# Refining a nanobody against the ParE toxin

The starting design is a 126-residue nanobody modelled against ParE, the toxin of a parDE type II toxin-antitoxin system from Bacillota. Whatever is said here about binding comes from computed structures and computed outcomes, with nothing measured.

Target sequence: MRIEISRQAEKDLAKIEMPIRKRIIKELLDLENSLAGKDIKKLKGEIDRWRLRVGDYHIIMTIDQDKVIILVLHIGHRREIYR

Starting nanobody: QVQLVESGGGLVQAGDSLRLSCAASGRTSIIALVAWFRQAPGKEREFVAAIYWRDGSTYYADSVRGRFTISKDNAKNTVNLRMNSLKSEDTAIYYCAAAVGFDEDGEIPASQFFYWGQGTQVTVSS

Predicted structure:
């Protein structure tokens, strides 16, 4: 799989402190190799929306299996992710 | 992983031009912003110029605006810094850096950059 970062997710990452930002980036890069062992769930009531959890942060993404692309849409603290 | 390798540094006279290149390799699809920083002896690392990968927008420190031009070559996956009208104050180690996040309305501090090159020396003699 290839990871792509949306414009909104780029803005979200810029606001996150470097230690947790670094961990989030590492977890996203690991998805290119395998989804195994990752805290990923499909979001109910949404078409093609998946959530990866890293610490207290949720990463909202789409997974296009035909193009082998994971698009990161939004990243936020789990209390604030559904804005 | 993303690797960045700078090239093109050297010793030049004041008023000369130089062209720095930064070759990006590895998992480059996640890069949002590529920037040049520089560090002179006894000074803190300072922002020079940046290019936003998504739309090619460019950003410059006031000290280099009008003299330096940042550009990218998508086919070669490189970012270039053309430095014209060099001054002794431009003497520094120049670093290429890449960030995954970018807020176009915010500052561009070095702390946003996760990937760094080794640096290339630029020395401007009078």
């Amino acid at each position: 799989m290839r990871i792509e970062i949306s414009r909104q997710a780029e803005k979200d990452l810029a606001k996150i402190e470097m230690p947790i930002r670094k961990r989030i980036i590492k977890e996203l890069l690991d998805l290119e190799n395998s989804l195994a062992g990752k805290d990923i769930k499909k979001l109910k009531g949404e078409i093609d929306r998946w959530r990866l959890r890293v610490g207290d942060y949720h990463i909202i993404m789409t997974i296009d299996q035909d193009k082998v692309i994971i698009l990161v849409l939004h990243i936020g603290h789990r209390r604030e992710i559904y804005r | 992983q993303v690797q960045l390798v700078e090239s093109g540094g050297g010793l030049v006279q004041a008023g000369d031009s130089l062209r720095l290149s930064c070759a990006a390799s590895g998992r480059t699809s996640i890069i949002a912003l590529v920037a040049w920083f520089r560090q002179a002896p006894g000074k803190e690392r300072e922002f020079v110029a940046a290019i936003y990968w998504r739309d090619g927008s460019t950003y410059y420190a006031d000290s280099v605006r009008g003299r330096f031009t940042i550009s990218k070559d998508n086919a070669k996956n490189t970012v270039n810094l053309r430095m014209n009208s060099l001054k002794s104050e431009d003497t520094a180690i120049y670093y290429c850096a890449a960030a995954v996040g970018f807020d176009e309305d915010g500052e561009i501090p070095a702390s946003q950059f996760f990937y760094w090159g080794q640096g290339t020396q630029v020395t401007v003699s009078s």

Residues are numbered sequentially along each chain, without an antibody numbering scheme, and every edit is to the nanobody.

All three binding loops reach the toxin. In CDR1, R27 forms a salt bridge with target E32 and joins I30 against target L29. The toxin's helical E10 touches A32 of CDR1, hydrogen bonds with Y52 of CDR2 and forms a salt bridge with R54 of the same loop. In CDR3, the backbone of F102 bonds to that of target E10, E104 pairs with target R7, and the backbone of Q112 bonds to target R21. V100 rests on target I25, and F114 on target M18 and K22.

## The loops around target E10

Round 1 makes Y52E in CDR2 and F102I in CDR3, and predicted affinity falls. The variant cannot be placed reliably, so its contacts are unknown. Y52 lies against target E10 and hydrogen bonds to it, and a glutamate there would plausibly repel that acid. The loss of the ring at 102 may also contribute.

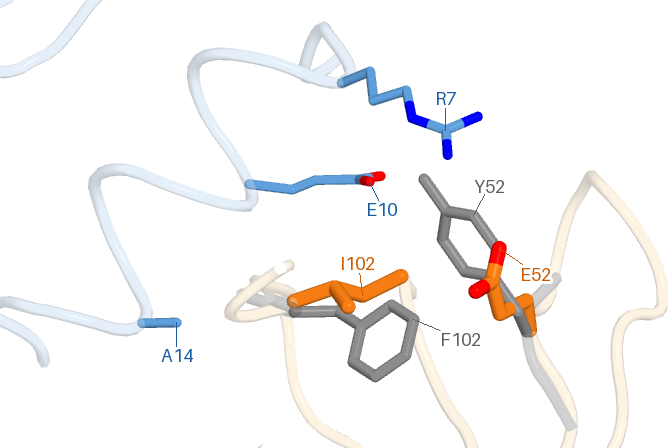
F102I and Y52E laid onto the earlier pose near target R7, E10 and A14, with old side chains gray, new ones orange and target residues blue. Each close-up shows one of several predicted models, with close polar atoms joined by dashes; the text goes by what most predictions agree on, which may be fewer bonds.

Round 2 combines Y52F and R54K in CDR2 with F102H and D103E in CDR3, giving a much poorer predicted binder with no dependable pose. The edits look conservative, but phenylalanine lacks the hydroxyl that tyrosine offers target E10. Lysine keeps its charge yet may struggle to copy R54, which reaches both E10 and the backbone of target I5.

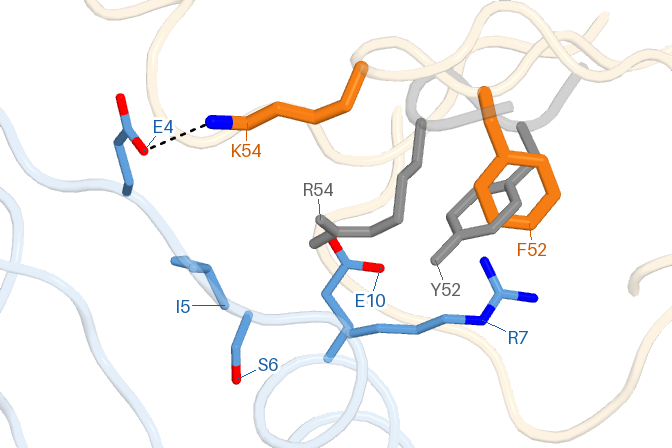
R54K and Y52F beside target I5, R7 and E10.

With R54Y in CDR2 and D103S, E104P and S111F in CDR3, round 3 sends predicted affinity sharply down. The model finds no convincing placement. The edits remove the charges behind the salt bridges to target E10 and R7, and add a large ring where S111 only grazes target M18 and R21. Their effects cannot be separated here.

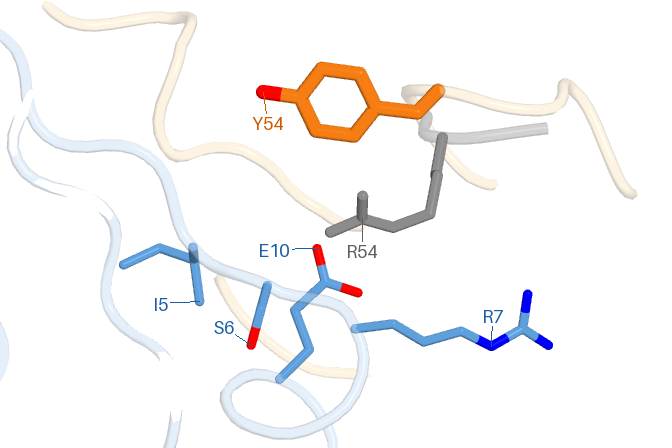
R54Y laid onto the earlier pose near target I5, R7 and E10.

In round 4, the CDR3 edits F102L and S111H make a far poorer predicted binder, again without a reliable pose. F102 bonds to target E10 through its backbone, which leucine could also do, and S111 makes little contact. The old contacts therefore do not explain the loss.

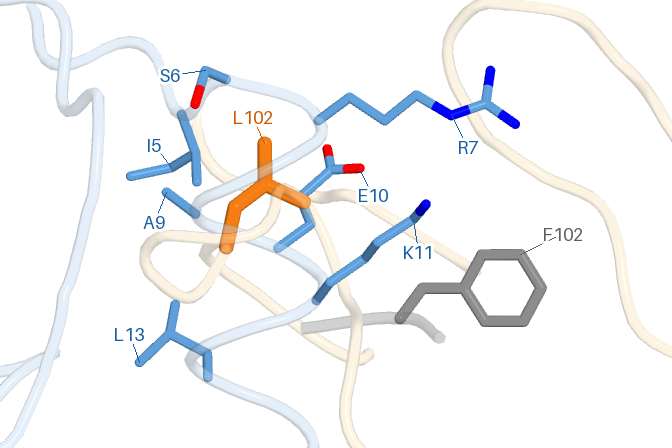
F102L laid onto the earlier pose near target R7, E10, K11 and L13.

## CDR3 and its neighbouring loops

Round 5 tries E104P alone in CDR3, and predicted affinity rises. The glutamate's salt bridge with target R7 disappears, and the proline merely brushes target K11, so direct contacts do not account for the gain. Proline restricts the backbone and may favor a loop shape that suits the toxin. The result also suggests that the other edits caused the loss in round 3. E104P is carried forward into the best design so far.

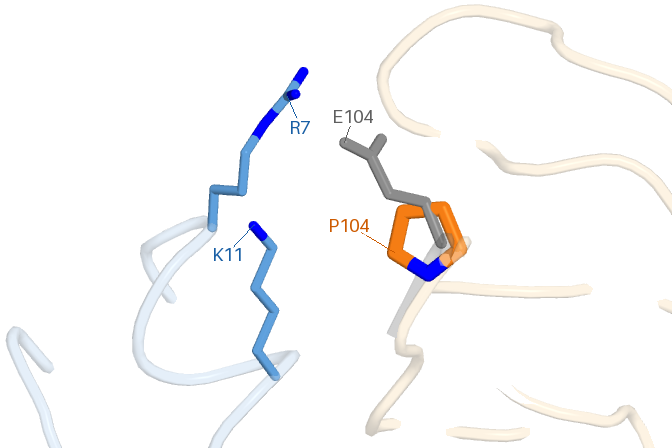
E104P near target R7 and K11.

Round 6 pairs Y52K in CDR2 with P104D in CDR3. Predicted affinity falls steeply, and the pose becomes uncertain. On paper both charges fit, with lysine near target E10 and aspartate near target K11. However, the pair gives up the tyrosine's hydrogen bond and the proline's rigidity, and flexible or exposed charges may be poor substitutes.

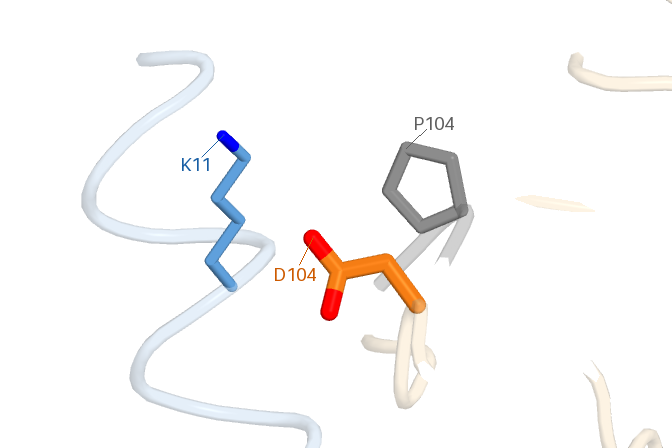
P104D laid onto the earlier pose beside target K11.

R27N in CDR1, Y52L in CDR2, and Q112R and F114W in CDR3 make up round 7, a much poorer predicted binder that cannot be docked with confidence. Asparagine cannot keep the salt bridge from R27 to target E32, and leucine has no group to hydrogen bond with target E10. Q112R also brings a positive charge toward target R21, while F114W adds bulk by target M18 and K22. Any of these could be costly.

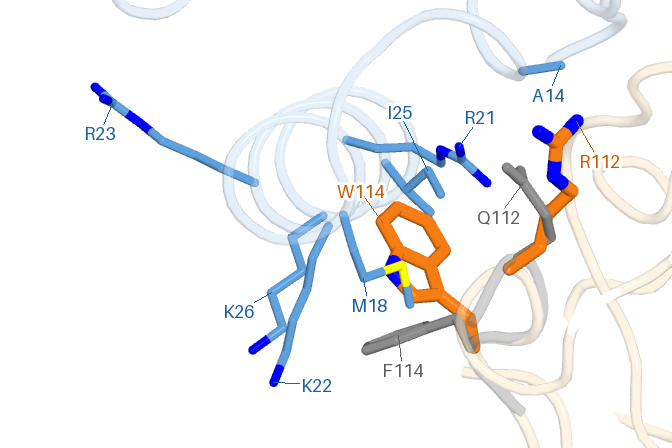
F114W and Q112R laid onto the earlier pose near target M18, R21, K22 and I25.

Round 8 introduces R54S in CDR2 with G101L, S111M and Q112W in CDR3, and predicted affinity drops a long way. No trustworthy pose emerges. Serine removes the salt bridge to target E10, and the other edits all enlarge side chains. G101 skims target E10, L13 and A14, so a leucine may have no room against that helix.

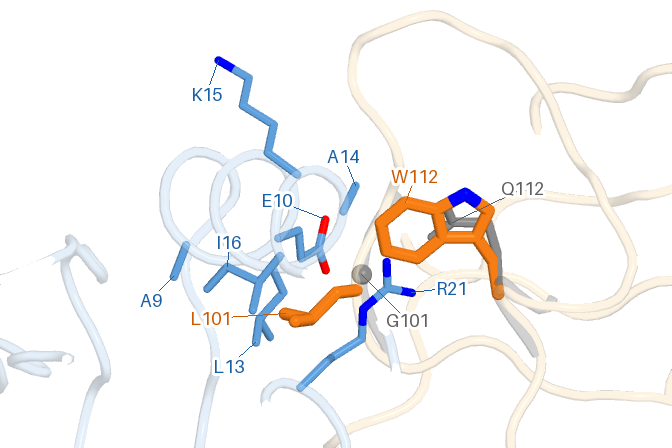
Q112W and G101L laid onto the earlier pose near target E10, L13, A14 and R21.

Round 9 brings S29D and A32P to CDR1 and G101V and D103N to CDR3. The result is a far poorer predicted binder whose placement is unresolved. In the best design so far, S29 hydrogen bonds to the backbone of target I3, and A32 sits against target E10. Proline could distort CDR1, and valine could crowd the spot that glycine occupies, though neither idea is tested alone.

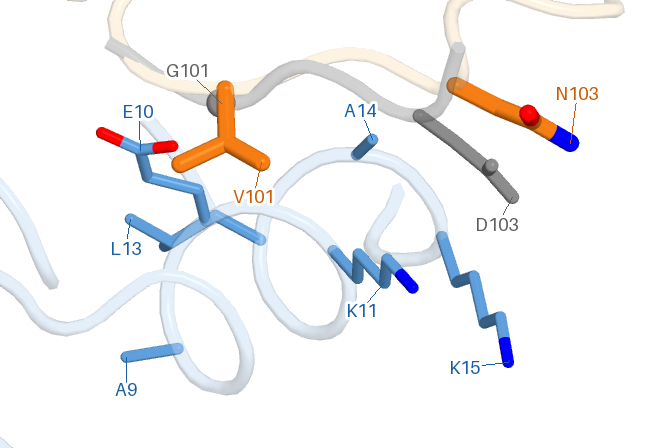
G101V and D103N laid onto the earlier pose near target E10, L13, A14 and K15.

## CDR3 along target K15, R21 and I25

Round 10 makes V100P and F114D, both in CDR3, and predicted affinity rises sharply. P100 keeps the valine's contact with target I25 and also reaches target R21. Where F114 lay against target M18 and K22, D114 forms a salt bridge with R21. Elsewhere, I30 meets target I25, Y52 hydrogen bonds to target R7, and D103 settles against target K11.

An acid suits this basic stretch of the toxin, and proline may steady the loop while keeping a nonpolar contact. The credit belongs to the pair, and both edits are carried forward.

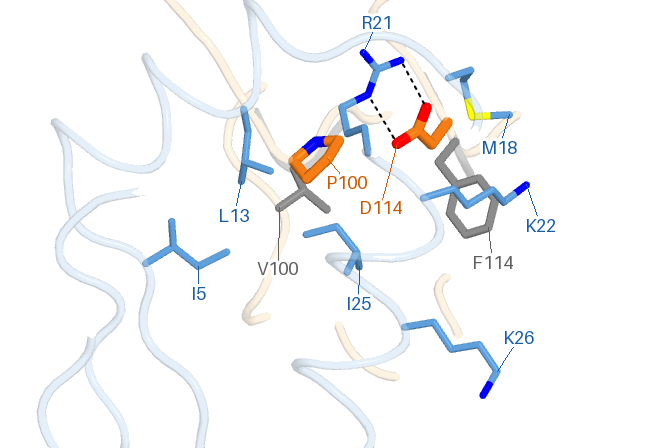
V100P and F114D near target M18, R21, K22 and I25.

Round 11 changes CDR3 further with G106R, E107P, A110P and F113M, yielding a better predicted binder. R106 leans on target K15, where glycine had no lasting contact. Since both are positive, this is probably contact between their long carbon chains. Positions 107 and 110 stay off the target, and 113 still only brushes target R21.

The backbone of F102 gains a bond to target K11, and D114 now touches target I25, while I30 loses I25 and P100 loses R21. The new prolines may help shape the loop, but no edit is isolated. All four join the best design so far.

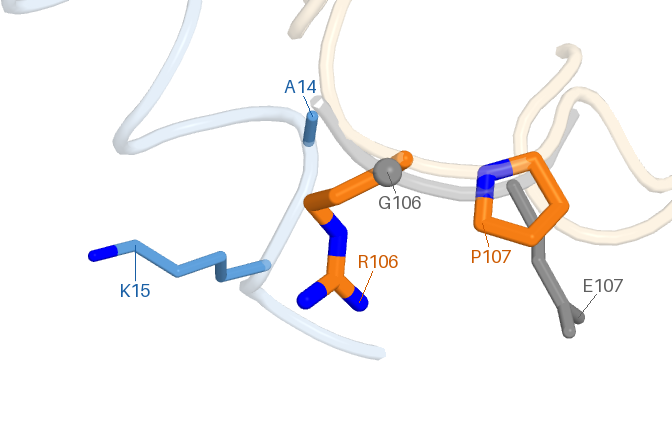
G106R and E107P near target A14 and K15.

## CDR2 and CDR3 across both target helices

Predicted affinity falls in round 12, which combines I30V in CDR1, R54Q in CDR2, and S111I and Y115L at the far end of CDR3. Q54 still hydrogen bonds to target E10 and the backbone of target I5, but the salt bridge and the contact with target R7 are gone. The shorter V30 keeps target I5 and L29 but no longer reaches I3. I111 retains the backbone bond to target R21, and L115 loses the tyrosine's faint contact with target I25 and L29. Losing charge at 54 and reach at 30 are plausible causes.

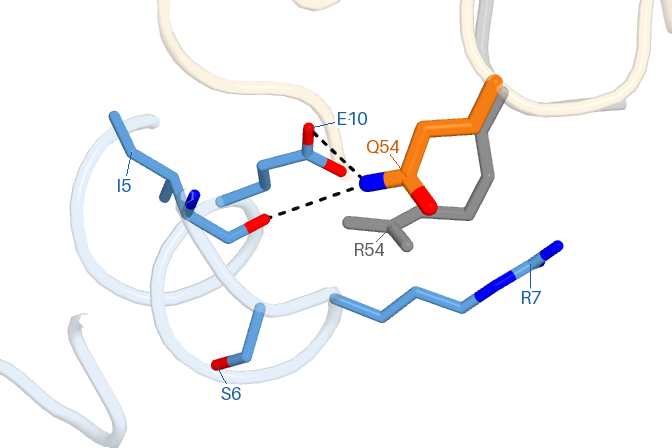
R54Q beside target I5, R7 and E10.

Round 13 applies Y52V and R54Y in CDR2 with D103S and D114E in CDR3. This is a much poorer predicted binder, with no credible pose. The CDR2 edits remove both the hydroxyl and the positive charge that engage target E10. Serine shortens the side chain lying against target K11, and glutamate keeps the charge facing target R21 but changes its reach.

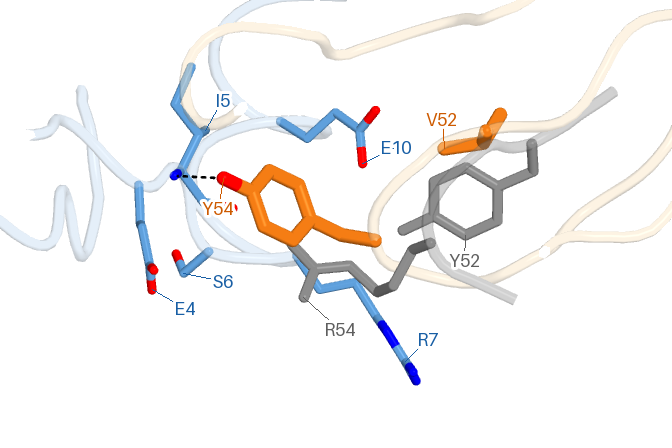
R54Y and Y52V near target I5, R7 and E10.

Round 14 tests R106Y alone in CDR3, and predicted affinity is essentially unchanged. The tyrosine only grazes target K15, where arginine made firmer contact. That contact therefore seems to matter little, and arginine's charge is unlikely to explain the gain in round 11. The best design so far keeps R106.

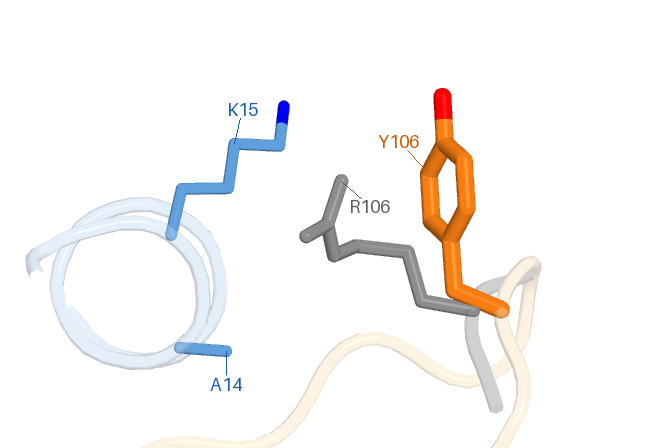
R106Y beside target A14 and K15.

G101L and F102M, neighbours in CDR3, produce a far poorer predicted binder in round 15, and the model cannot settle on a pose. The backbone of F102 bonds to the backbones of target E10 and K11, which requires a close approach. A side chain at 101 could push the loop away. That would fit rounds 8 and 9, although glycine is never replaced alone.

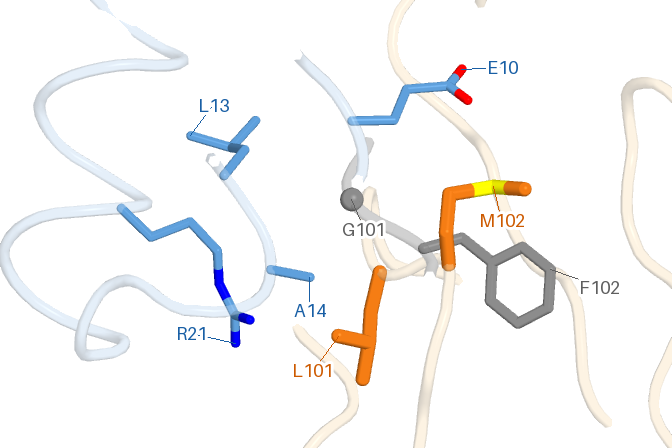
F102M and G101L near target E10, L13, A14 and R21.

Round 16 combines Y52K in CDR2 with P100V, R106V and D114W in CDR3. Predicted affinity plunges, and no reliable placement remains. Tryptophan cannot form the salt bridge with target R21, and valine undoes the proline beside target I25, so both changes from round 10 are lost. The tyrosine at target E10 goes too, leaving several possible causes.

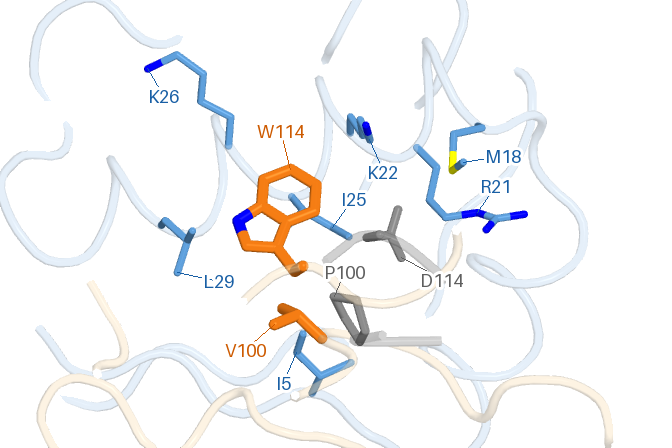
D114W and P100V near target M18, R21, K22 and I25.

In round 17, Y52F in CDR2 and F102V in CDR3 lower predicted affinity by a wide margin. F52 has no lasting contact with the toxin, whereas Y52 both touched and hydrogen bonded to target E10. V102 keeps the backbone bonds to target E10 and K11 and adds contact with E10, while R106 slips off target K15. The missing hydroxyl is the most visible suspect, though the phenylalanine at 102 may have a structural role as well.

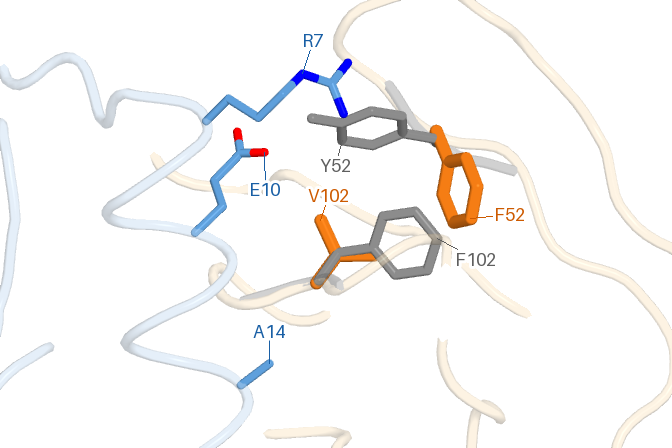
F102V and Y52F near target R7, E10 and A14.

## CDR1 and the edges of the site

Round 18 makes the single CDR1 edit A32T, which gives a poorer predicted binder. Threonine keeps alanine's contact with target E10 and adds a hydrogen bond to it, and P100 gains contact with target L13. These additions do not explain the decline. Perhaps the branched side chain crowds a glutamate already held by Y52 and R54, a reminder that an extra hydrogen bond need not help.

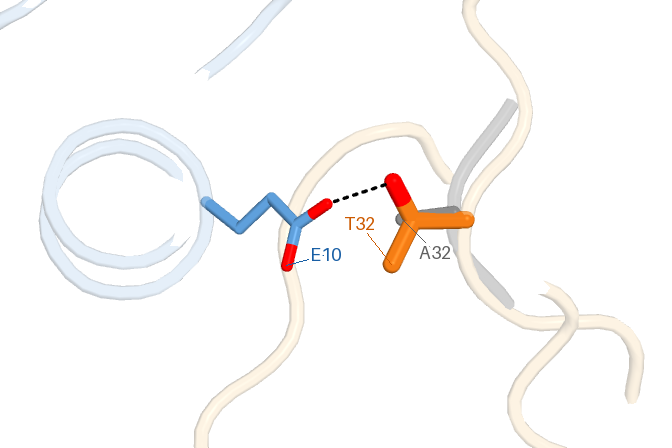
A32T beside target E10.

Round 19 pairs S29L in CDR1 with D55T in CDR2, and predicted affinity falls heavily. D55 forms a salt bridge with target R7 in the best design so far, but threonine only skims that residue. L29 of the nanobody loses serine's light contact with target I3 and E32. Although I30 regains target I25, R27 loses its salt bridge to target E32, F102 its bond to target K11, and D114 its contact with I25. The spread of these losses suggests a shift across the interface.

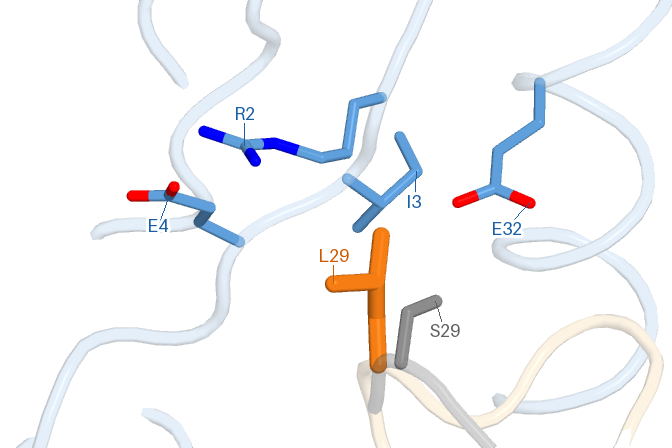
S29L near target R2, I3, E4 and E32.

## The final design and what the predictions favor

The overall best is the design from round 11, carrying V100P, E104P, G106R, E107P, A110P, F113M and F114D, all in CDR3. It is a far better predicted binder than the start, and its interface is modelled with confidence.

Final nanobody: QVQLVESGGGLVQAGDSLRLSCAASGRTSIIALVAWFRQAPGKEREFVAAIYWRDGSTYYADSVRGRFTISKDNAKNTVNLRMNSLKSEDTAIYYCAAAPGFDPDRPIPPSQMDYWGQGTQVTVSS

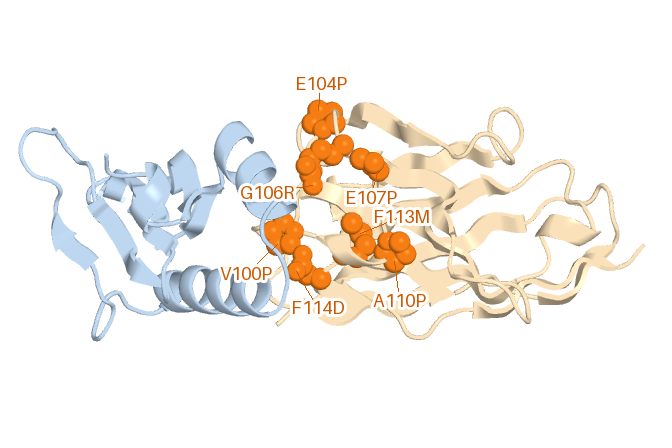
The whole final complex, with the target pale blue, the nanobody pale orange and the side chains that differ from the start as orange spheres.

The predictions favor an interface centred on target E10, with a tyrosine at nanobody position 52 to hydrogen bond to it, an arginine at 54 to pair with it, and a small alanine at 32. Glycine at 101 and phenylalanine at 102 accompany the close backbone pairing with target E10 and K11. Apart from alanine 32, these preferences are inferred from combined edits.

Around that centre, the favored design has aspartates at 55 and 114 facing target R7 and R21, and an arginine at 27 facing target E32. Nonpolar contact comes from isoleucine 30 against target I3, I5 and L29, and from proline 100 against target I25. Proline at 104 is favored over glutamate despite the lost salt bridge, and the other CDR3 prolines may help in a similar way. Position 106 accepts arginine or tyrosine.

The predictions argue against stripping the hydroxyl from 52 or the charge from 54, 55 or 114, and against adding bulk at 32 or 101. Even conservative swaps around target E10 deserve caution, since every gain in predicted affinity comes from editing CDR3 while leaving that centre intact.